# Nanobody variants against S-ribosylhomocysteine lyase

The target is S-ribosylhomocysteine lyase from Aliarcobacter butzleri.

Target sequence: MPLLDSFRVDHTIMPAPAVRVAKVMQTPKGDDITVFDLRFCVPNKSMMSEKGTHTLEHLFAGFIRNHLNSPTVEIIDVSPMGCRTGFYMSLIGTPSEQEVAVAWKKAMEDVLKVENQSDIPELNLYQCGTCAMHSLDEAKDIARDILKSQIGVMSNKELYLSEEKLKSLGN

Starting nanobody, numbered sequentially along the chain: QVQLVESGGGLVQAGGSLRLSCAASGFTFSSFSMYWYRQAPGKEREWVAAIKAKTGKAEYADSVKGRFTISRDNAKNTVYLQMNSLKPEDTAVYYCYVYIEDSYWGQGTQVTVSA

Computed backbone of the complex, before any changes:
Amino acid sequence: MPLLDSFRVDHTIMPAPAVRVAKVMQTPKGDDITVFDLRFCVPNKSMMSEKGTHTLEHLFAGFIRNHLNSPTVEIIDVSPMGCRTGFYMSLIGTPSEQEVAVAWKKAMEDVLKVENQSDIPELNLYQCGTCAMHSLDEAKDIARDILKSQIGVMSNKELYLSEEKLKSLGN
Amino acid sequence: QVQLVESGGGLVQAGGSLRLSCAASGFTFSSFSMYWYRQAPGKEREWVAAIKAKTGKAEYADSVKGRFTISRDNAKNTVYLQMNSLKPEDTAVYYCYVYIEDSYWGQGTQVTVSA
Repeated sequence: MPLLDSFRVDHTIMPAPAVRVAKVMQTPKGDDITVFDLRFCVPNKSMMSEKGTHTLEHLFAGFIRNHLNSPTVEIIDVSPMGCRTGFYMSLIGTPSEQEVAVAWKKAMEDVLKVENQSDIPELNLYQCGTCAMHSLDEAKDIARDILKSQIGVMSNKELYLSEEKLKSLGN
Repeated sequence: QVQLVESGGGLVQAGGSLRLSCAASGFTFSSFSMYWYRQAPGKEREWVAAIKAKTGKAEYADSVKGRFTISRDNAKNTVYLQMNSLKPEDTAVYYCYVYIEDSYWGQGTQVTVSA
């Protein structure tokens, strides 16, 4: 089984909240694509609530576009991780980790400005797979937690598991 | 406090060249992409060029590709726009721009290209 890039990093030493470049690639026609790890919670220490994460999926994807999309950056997707410790964001372009951190912070401030659960976008049977699984209050709790500290930057070089450690884990 | 100050604008004949500068302060310059925009009389402000912080990659609007070159000097906290083969259509106020937690614009520098 191939070892995916995300499994090469040591989750026991990841800080949160923090931005990591998970992958960089270039299309055959020369467009740069970057995948960011937006780590909300320290892995294995805490996780986002289920309803809070789902509501953030509806809010955060839109809000962060307002702060990061530009003539040279276009967000493709913003999706929660199955472990609920962060989001992956895929985009066309090469914004810096600091530019991403600033946009993420502004998006969390926007979440705190949402007044009513009825203001959650796409909250209906047609546009949401589980429209009953939402909580604006929990999404705001997550946003407040992110805003308690400055969003950091992670380096893959400092996080990569050694060749010896990878072998000991059966890789 | 974020500040952007453009300079280098002026009057030039078609086919001529100008070099614009934008001195930046009040933020970690090397961490943020820098942009040039322009606004001609009676038109909306339009993007001209960008230079990325992470890769140093330059990108251009189609109307200026091959004629304009954006560059940056992180030691001087300055971004440049070298404008060659200028056309009357390039006449505009040129603005330096950065987005950090909000949009920040310079005051602009006038470029006038006479026929």

All structures and effects of sequence changes described here are inferred from a computer model, not measured.

## F32Y

What does adding a hydroxyl to the binder's F32, in CDR1, do?

Prediction: Computed binding goes down. F32 rests against Q98, E99 and V102 on a target helix, where a polar tip may fit poorly. The variant has no reliable pose to confirm this.

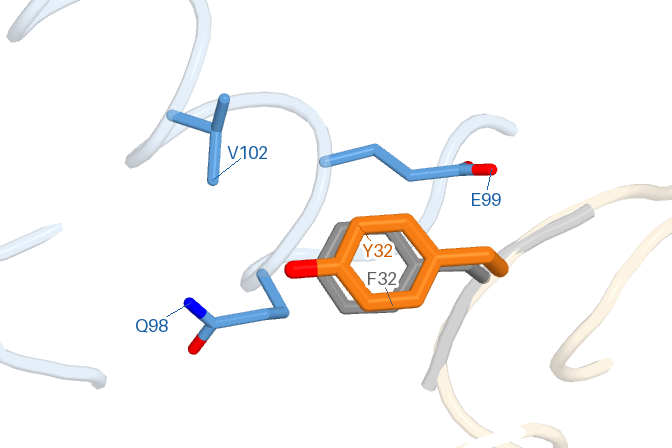
F32Y beside target Q98, E99 and V102, with the old side chain gray, the new one orange and target residues blue. Each close-up shows one of several predicted models, with close polar atoms joined by dashes; the description keeps to bonds found in a majority of the models.

## Y35L

Can leucine stand in for the CDR1 tyrosine at 35?

Prediction: The variant is far less likely to bind, by the model, and cannot be placed confidently. Y35 hydrogen-bonds to target loop residues S70 and T72. Leucine is shorter and has no hydroxyl, which probably explains the loss.

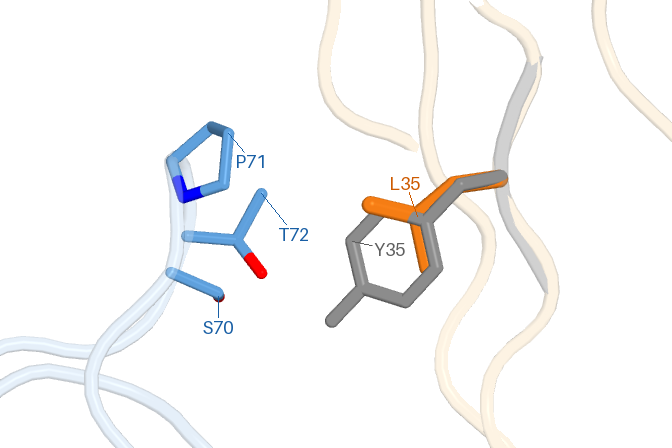
Y35L laid onto the earlier pose, near target S70, P71 and T72.

## S31D/S33A/Y99F

What if CDR1 takes S31D/S33A while CDR3 takes Y99F?

Prediction: Computed binding goes down sharply, leaving no dependable pose. The replacements remove the hydroxyls of S33 and Y99, residues that hydrogen-bond to target E99 and H67 respectively, and put a negative charge beside target Q98. Their effects cannot be separated.

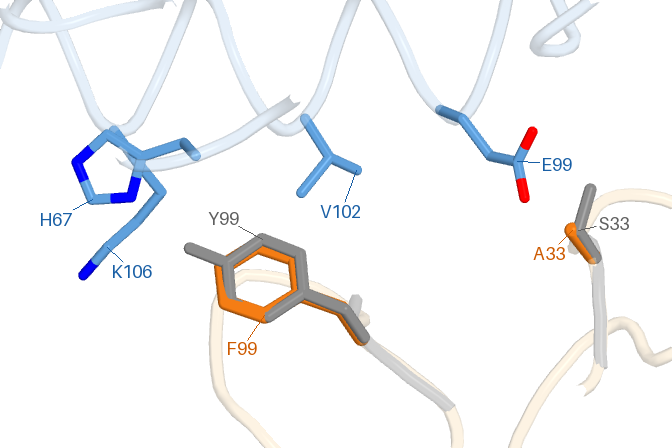
Y99F and S33A laid onto the earlier pose, with target H67, E99, V102 and K106.

## S33R

How does arginine fare at CDR1 position 33?

Prediction: Computed binding goes far down, and the pose is uncertain. S33 hydrogen-bonds to target E99 through both backbone and side chain. Arginine could in principle pair with that acid, but is probably too long for the space.

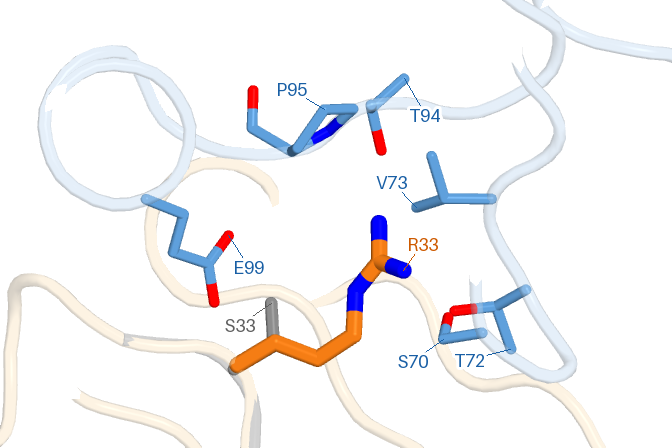
S33R laid onto the earlier pose, near target T72, T94 and E99.

## Y99K

What happens when the CDR3 tyrosine at 99 becomes lysine?

Prediction: Computed binding goes up, and this variant becomes the incumbent, the design to beat. Y99 both touches and hydrogen-bonds to target H67, whereas K99 only lies against it. The ring appears dispensable, though the contacts do not explain the gain.

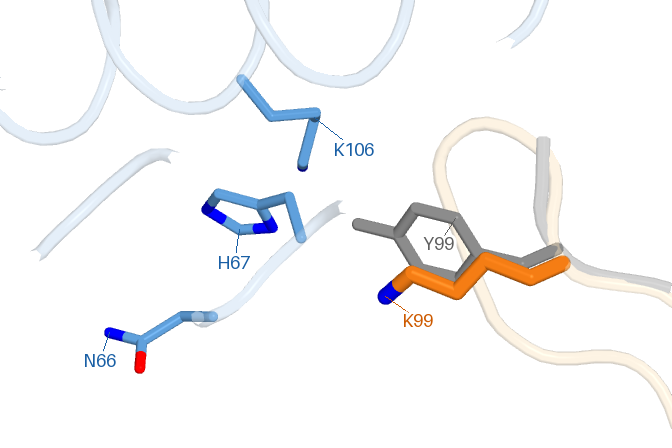
Y99K with target N66, H67 and K106.

## S31Y/A53N/E59Q

How does S31Y in CDR1 combine with A53N/E59Q in CDR2?

Prediction: By the model, this variant is much less likely to bind than the incumbent. Beforehand, S31 meets target S96 and Q98, A53 grazes S96, and E59 leans on target T72. Larger residues may crowd S96, but with no trustworthy pose, no single replacement can be blamed.

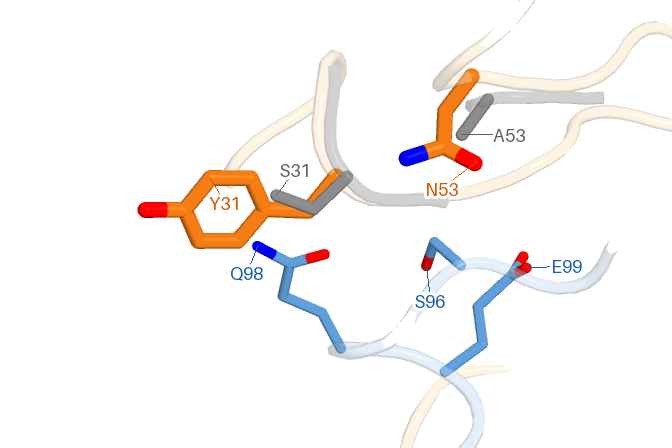
S31Y and A53N near target S96, Q98 and E99.

## S31N

What does asparagine alone do at CDR1 position 31?

Prediction: Computed binding goes down steeply, with no convincing pose. S31 touches target Q98 and hydrogen-bonds through its backbone to target S96. Asparagine could make the same backbone bond, so the cause is unclear.

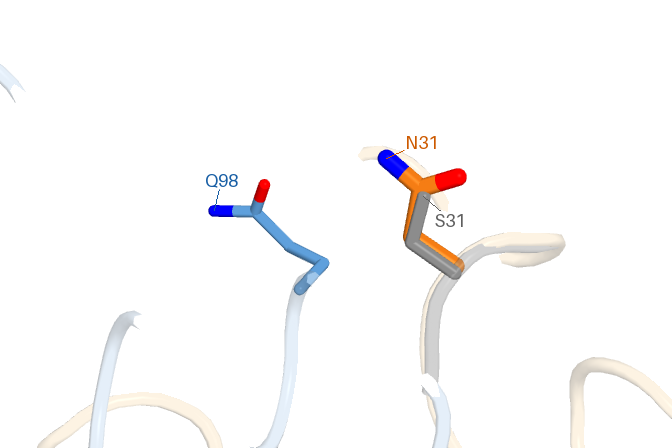
S31N laid onto the earlier pose, beside target Q98.

## K54G

What follows from removing the side chain of K54 in CDR2?

Prediction: The model finds the variant less likely to bind. K54 lies against target S96 and forms a salt bridge with target E97. Glycine makes no lasting contact here, and the binder's T55 loses its packing against target T94, so nothing appears to compensate.

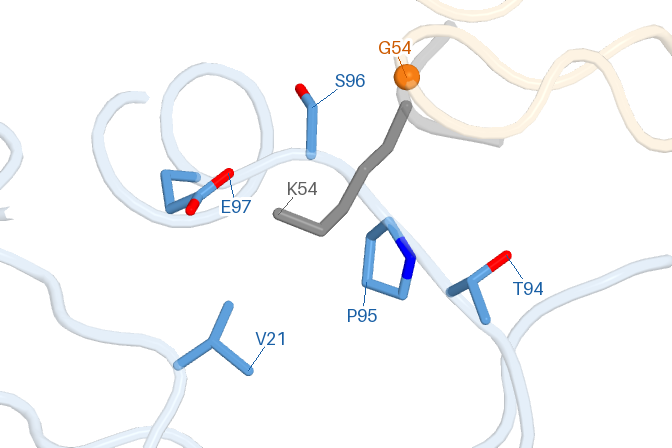
K54G near target T94, S96 and E97.

## K52S

And if the CDR2 lysine at 52 shrinks to serine?

Prediction: Computed binding goes up greatly, and K52S joins Y99K in the incumbent. K52 hydrogen-bonds to target T72, while S52 instead bonds to the backbone and side chain of target T94. The binder's Y35 gives up its T72 bond, but its K57 gains one to the backbone of target G30. The short side chain may let CDR2 settle closer.

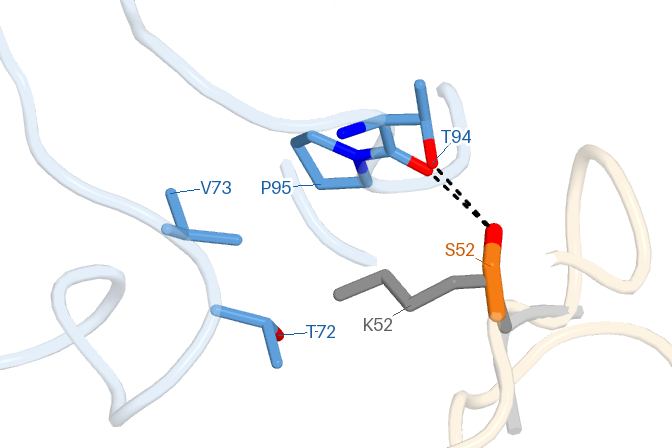
K52S with target T72, V73, T94 and P95.

## K54G/K57R/S103E

What comes of K54G/K57R in CDR2 together with S103E in CDR3?

Prediction: The variant is more likely to bind, by the model, and all three replacements enter the incumbent. G54 trades lysine's contacts with target S96 and E97 for a backbone-to-backbone hydrogen bond with target T94, which the binder's S52 now also nestles against. R57 keeps the bond to target G30 and the salt bridge to target D32, and adds packing against D32. Binder position 103 makes no steady contact either way.

Credit cannot be assigned to one replacement. Since K54G alone was unfavorable earlier, glycine's value may depend on its neighbors.

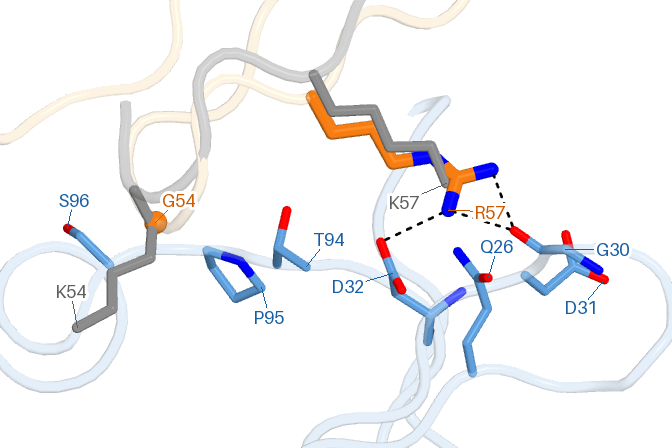
K57R and K54G with target G30, D32, T94 and S96.

## S31N

What does asparagine at 31 do in the current incumbent?

Prediction: Computed binding is about unchanged, and S31 stays. N31 keeps the backbone bond to target S96 and the contact with target Q98. The same replacement was costly earlier, so the remodeled CDR2 may make the interface more forgiving.

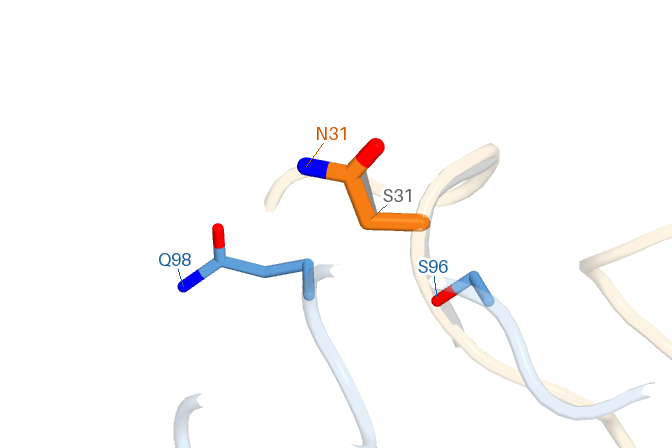
S31N beside target S96 and Q98.

## F32L

Can leucine take the place of the CDR1 ring at 32?

Prediction: Computed binding goes down heavily. L32 touches target E99 but loses Q98 and V102. The binder's S52 and G54 also lose contacts with target T94, and a new backbone bond from binder E101 to target K106 does not compensate. The ring's broad face probably helps seat the whole binder.

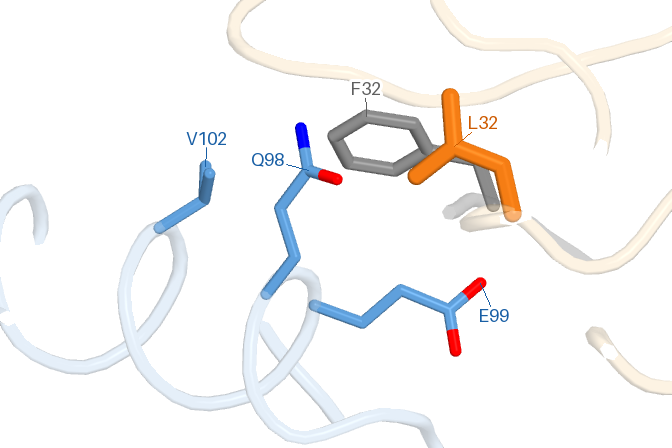
F32L against target Q98, E99 and V102.

## S52D

How does aspartate compare with serine at CDR2 position 52?

Prediction: The variant is far less likely to bind, by the model. D52 still touches and hydrogen-bonds to target T94, but the binder's framework W47 leaves target T72, and its K99 leaves target H67. A larger, charged group in this close fit may shift the binder.

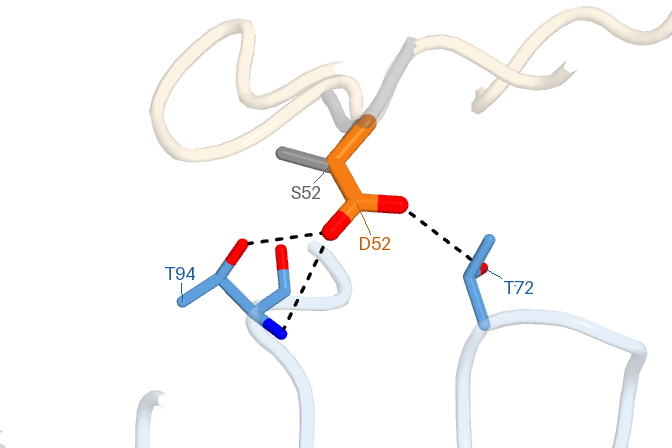
S52D with target T72 and T94.

## F32L/G54S/I100L

What about one replacement in each CDR, F32L/G54S/I100L?

Prediction: Computed binding again goes far down. L32 retains only target E99, and binder S31 loses target Q98. S54 replaces glycine's backbone pairing with bonds to the backbones of target T94 and S96, while L100, like isoleucine, only brushes target V102. F32L alone causes a large loss, so the other two cannot be judged.

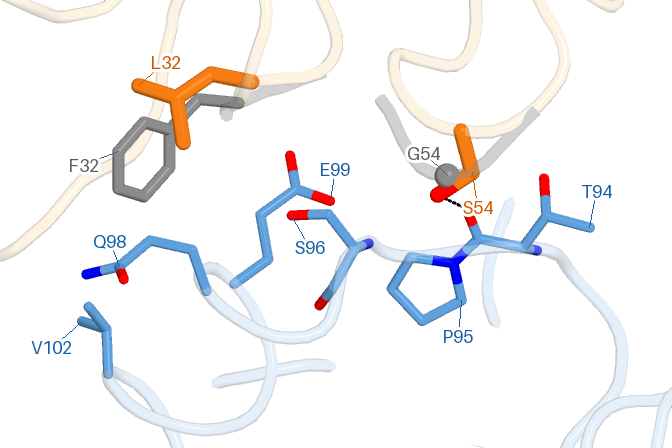
G54S and F32L with target T94, S96, Q98, E99 and V102.

## S31H

What does histidine do at CDR1 position 31?

Prediction: The variant is about as likely to bind as the incumbent, by the model, and is not kept. H31 preserves serine's contacts with target S96 and Q98, though binder F32 slips off Q98. The S96 bond uses the binder's backbone, which may explain the tolerance.

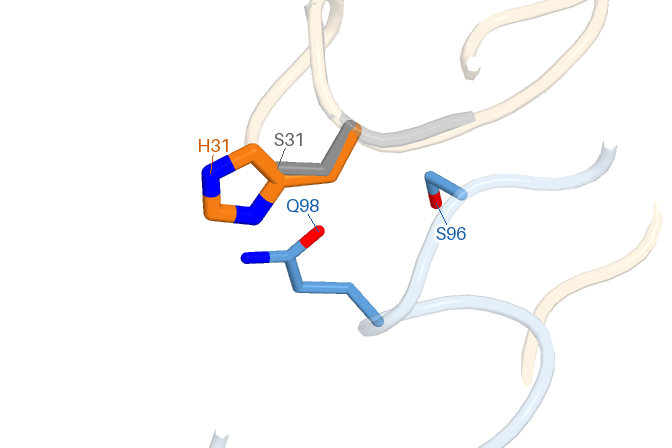
S31H beside target S96 and Q98.

## Y35F/S52N/A53S

How does Y35F in CDR1 combine with S52N/A53S in CDR2?

Prediction: Computed binding goes down by a wide margin. F35 touches target S70 but cannot hydrogen-bond to it. N52 bonds to target T94 without serine's snug fit, and S53, like alanine, hardly meets the target. Binder G54 and T55 lose their T94 bonds, and binder W47 leaves target T72. Both the missing hydroxyl and added CDR2 bulk could contribute.

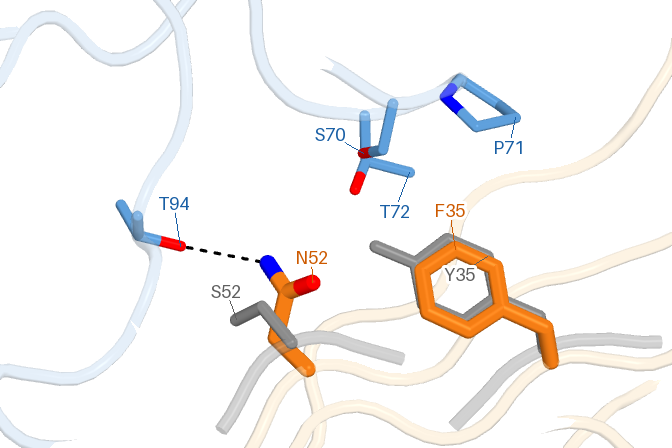
Y35F and S52N with target S70, P71, T72 and T94.

## What does this target want from a binder?

The best design overall carries K52S/K54G/K57R/Y99K/S103E. By the model, it is far more likely to bind than the starting nanobody, and its interface is confidently predicted.

Final sequence: QVQLVESGGGLVQAGGSLRLSCAASGFTFSSFSMYWYRQAPGKEREWVAAISAGTGRAEYADSVKGRFTISRDNAKNTVYLQMNSLKPEDTAVYYCYVKIEDEYWGQGTQVTVSA

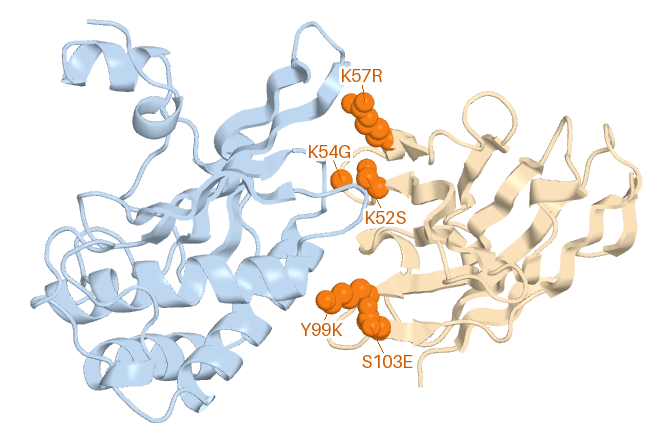
The final complex, with the target pale blue, the binder pale orange and side chains that differ from the start as orange spheres.

At the target's Q98–V102 helix, the predictions favor phenylalanine at binder position 32 and a small hydrogen-bonding serine at 33. The target's S70–T72 loop suits a tyrosine at 35, supported by binder W47 and E59.

Around target T94, they favor a compact CDR2, with neutral S52, T55 and, in this setting, G54. A positive side chain at 57 pairs with target D32. In CDR3, K99 is preferred to tyrosine beside target H67 and bonds to the backbone of target N66, while E101 forms a salt bridge with target K105.

The predictions disfavor leucine or tyrosine at binder position 32, arginine at 33, leucine at 35, and lysine or aspartate at 52. Position 31 accepts asparagine or histidine in the final design, without a predicted gain.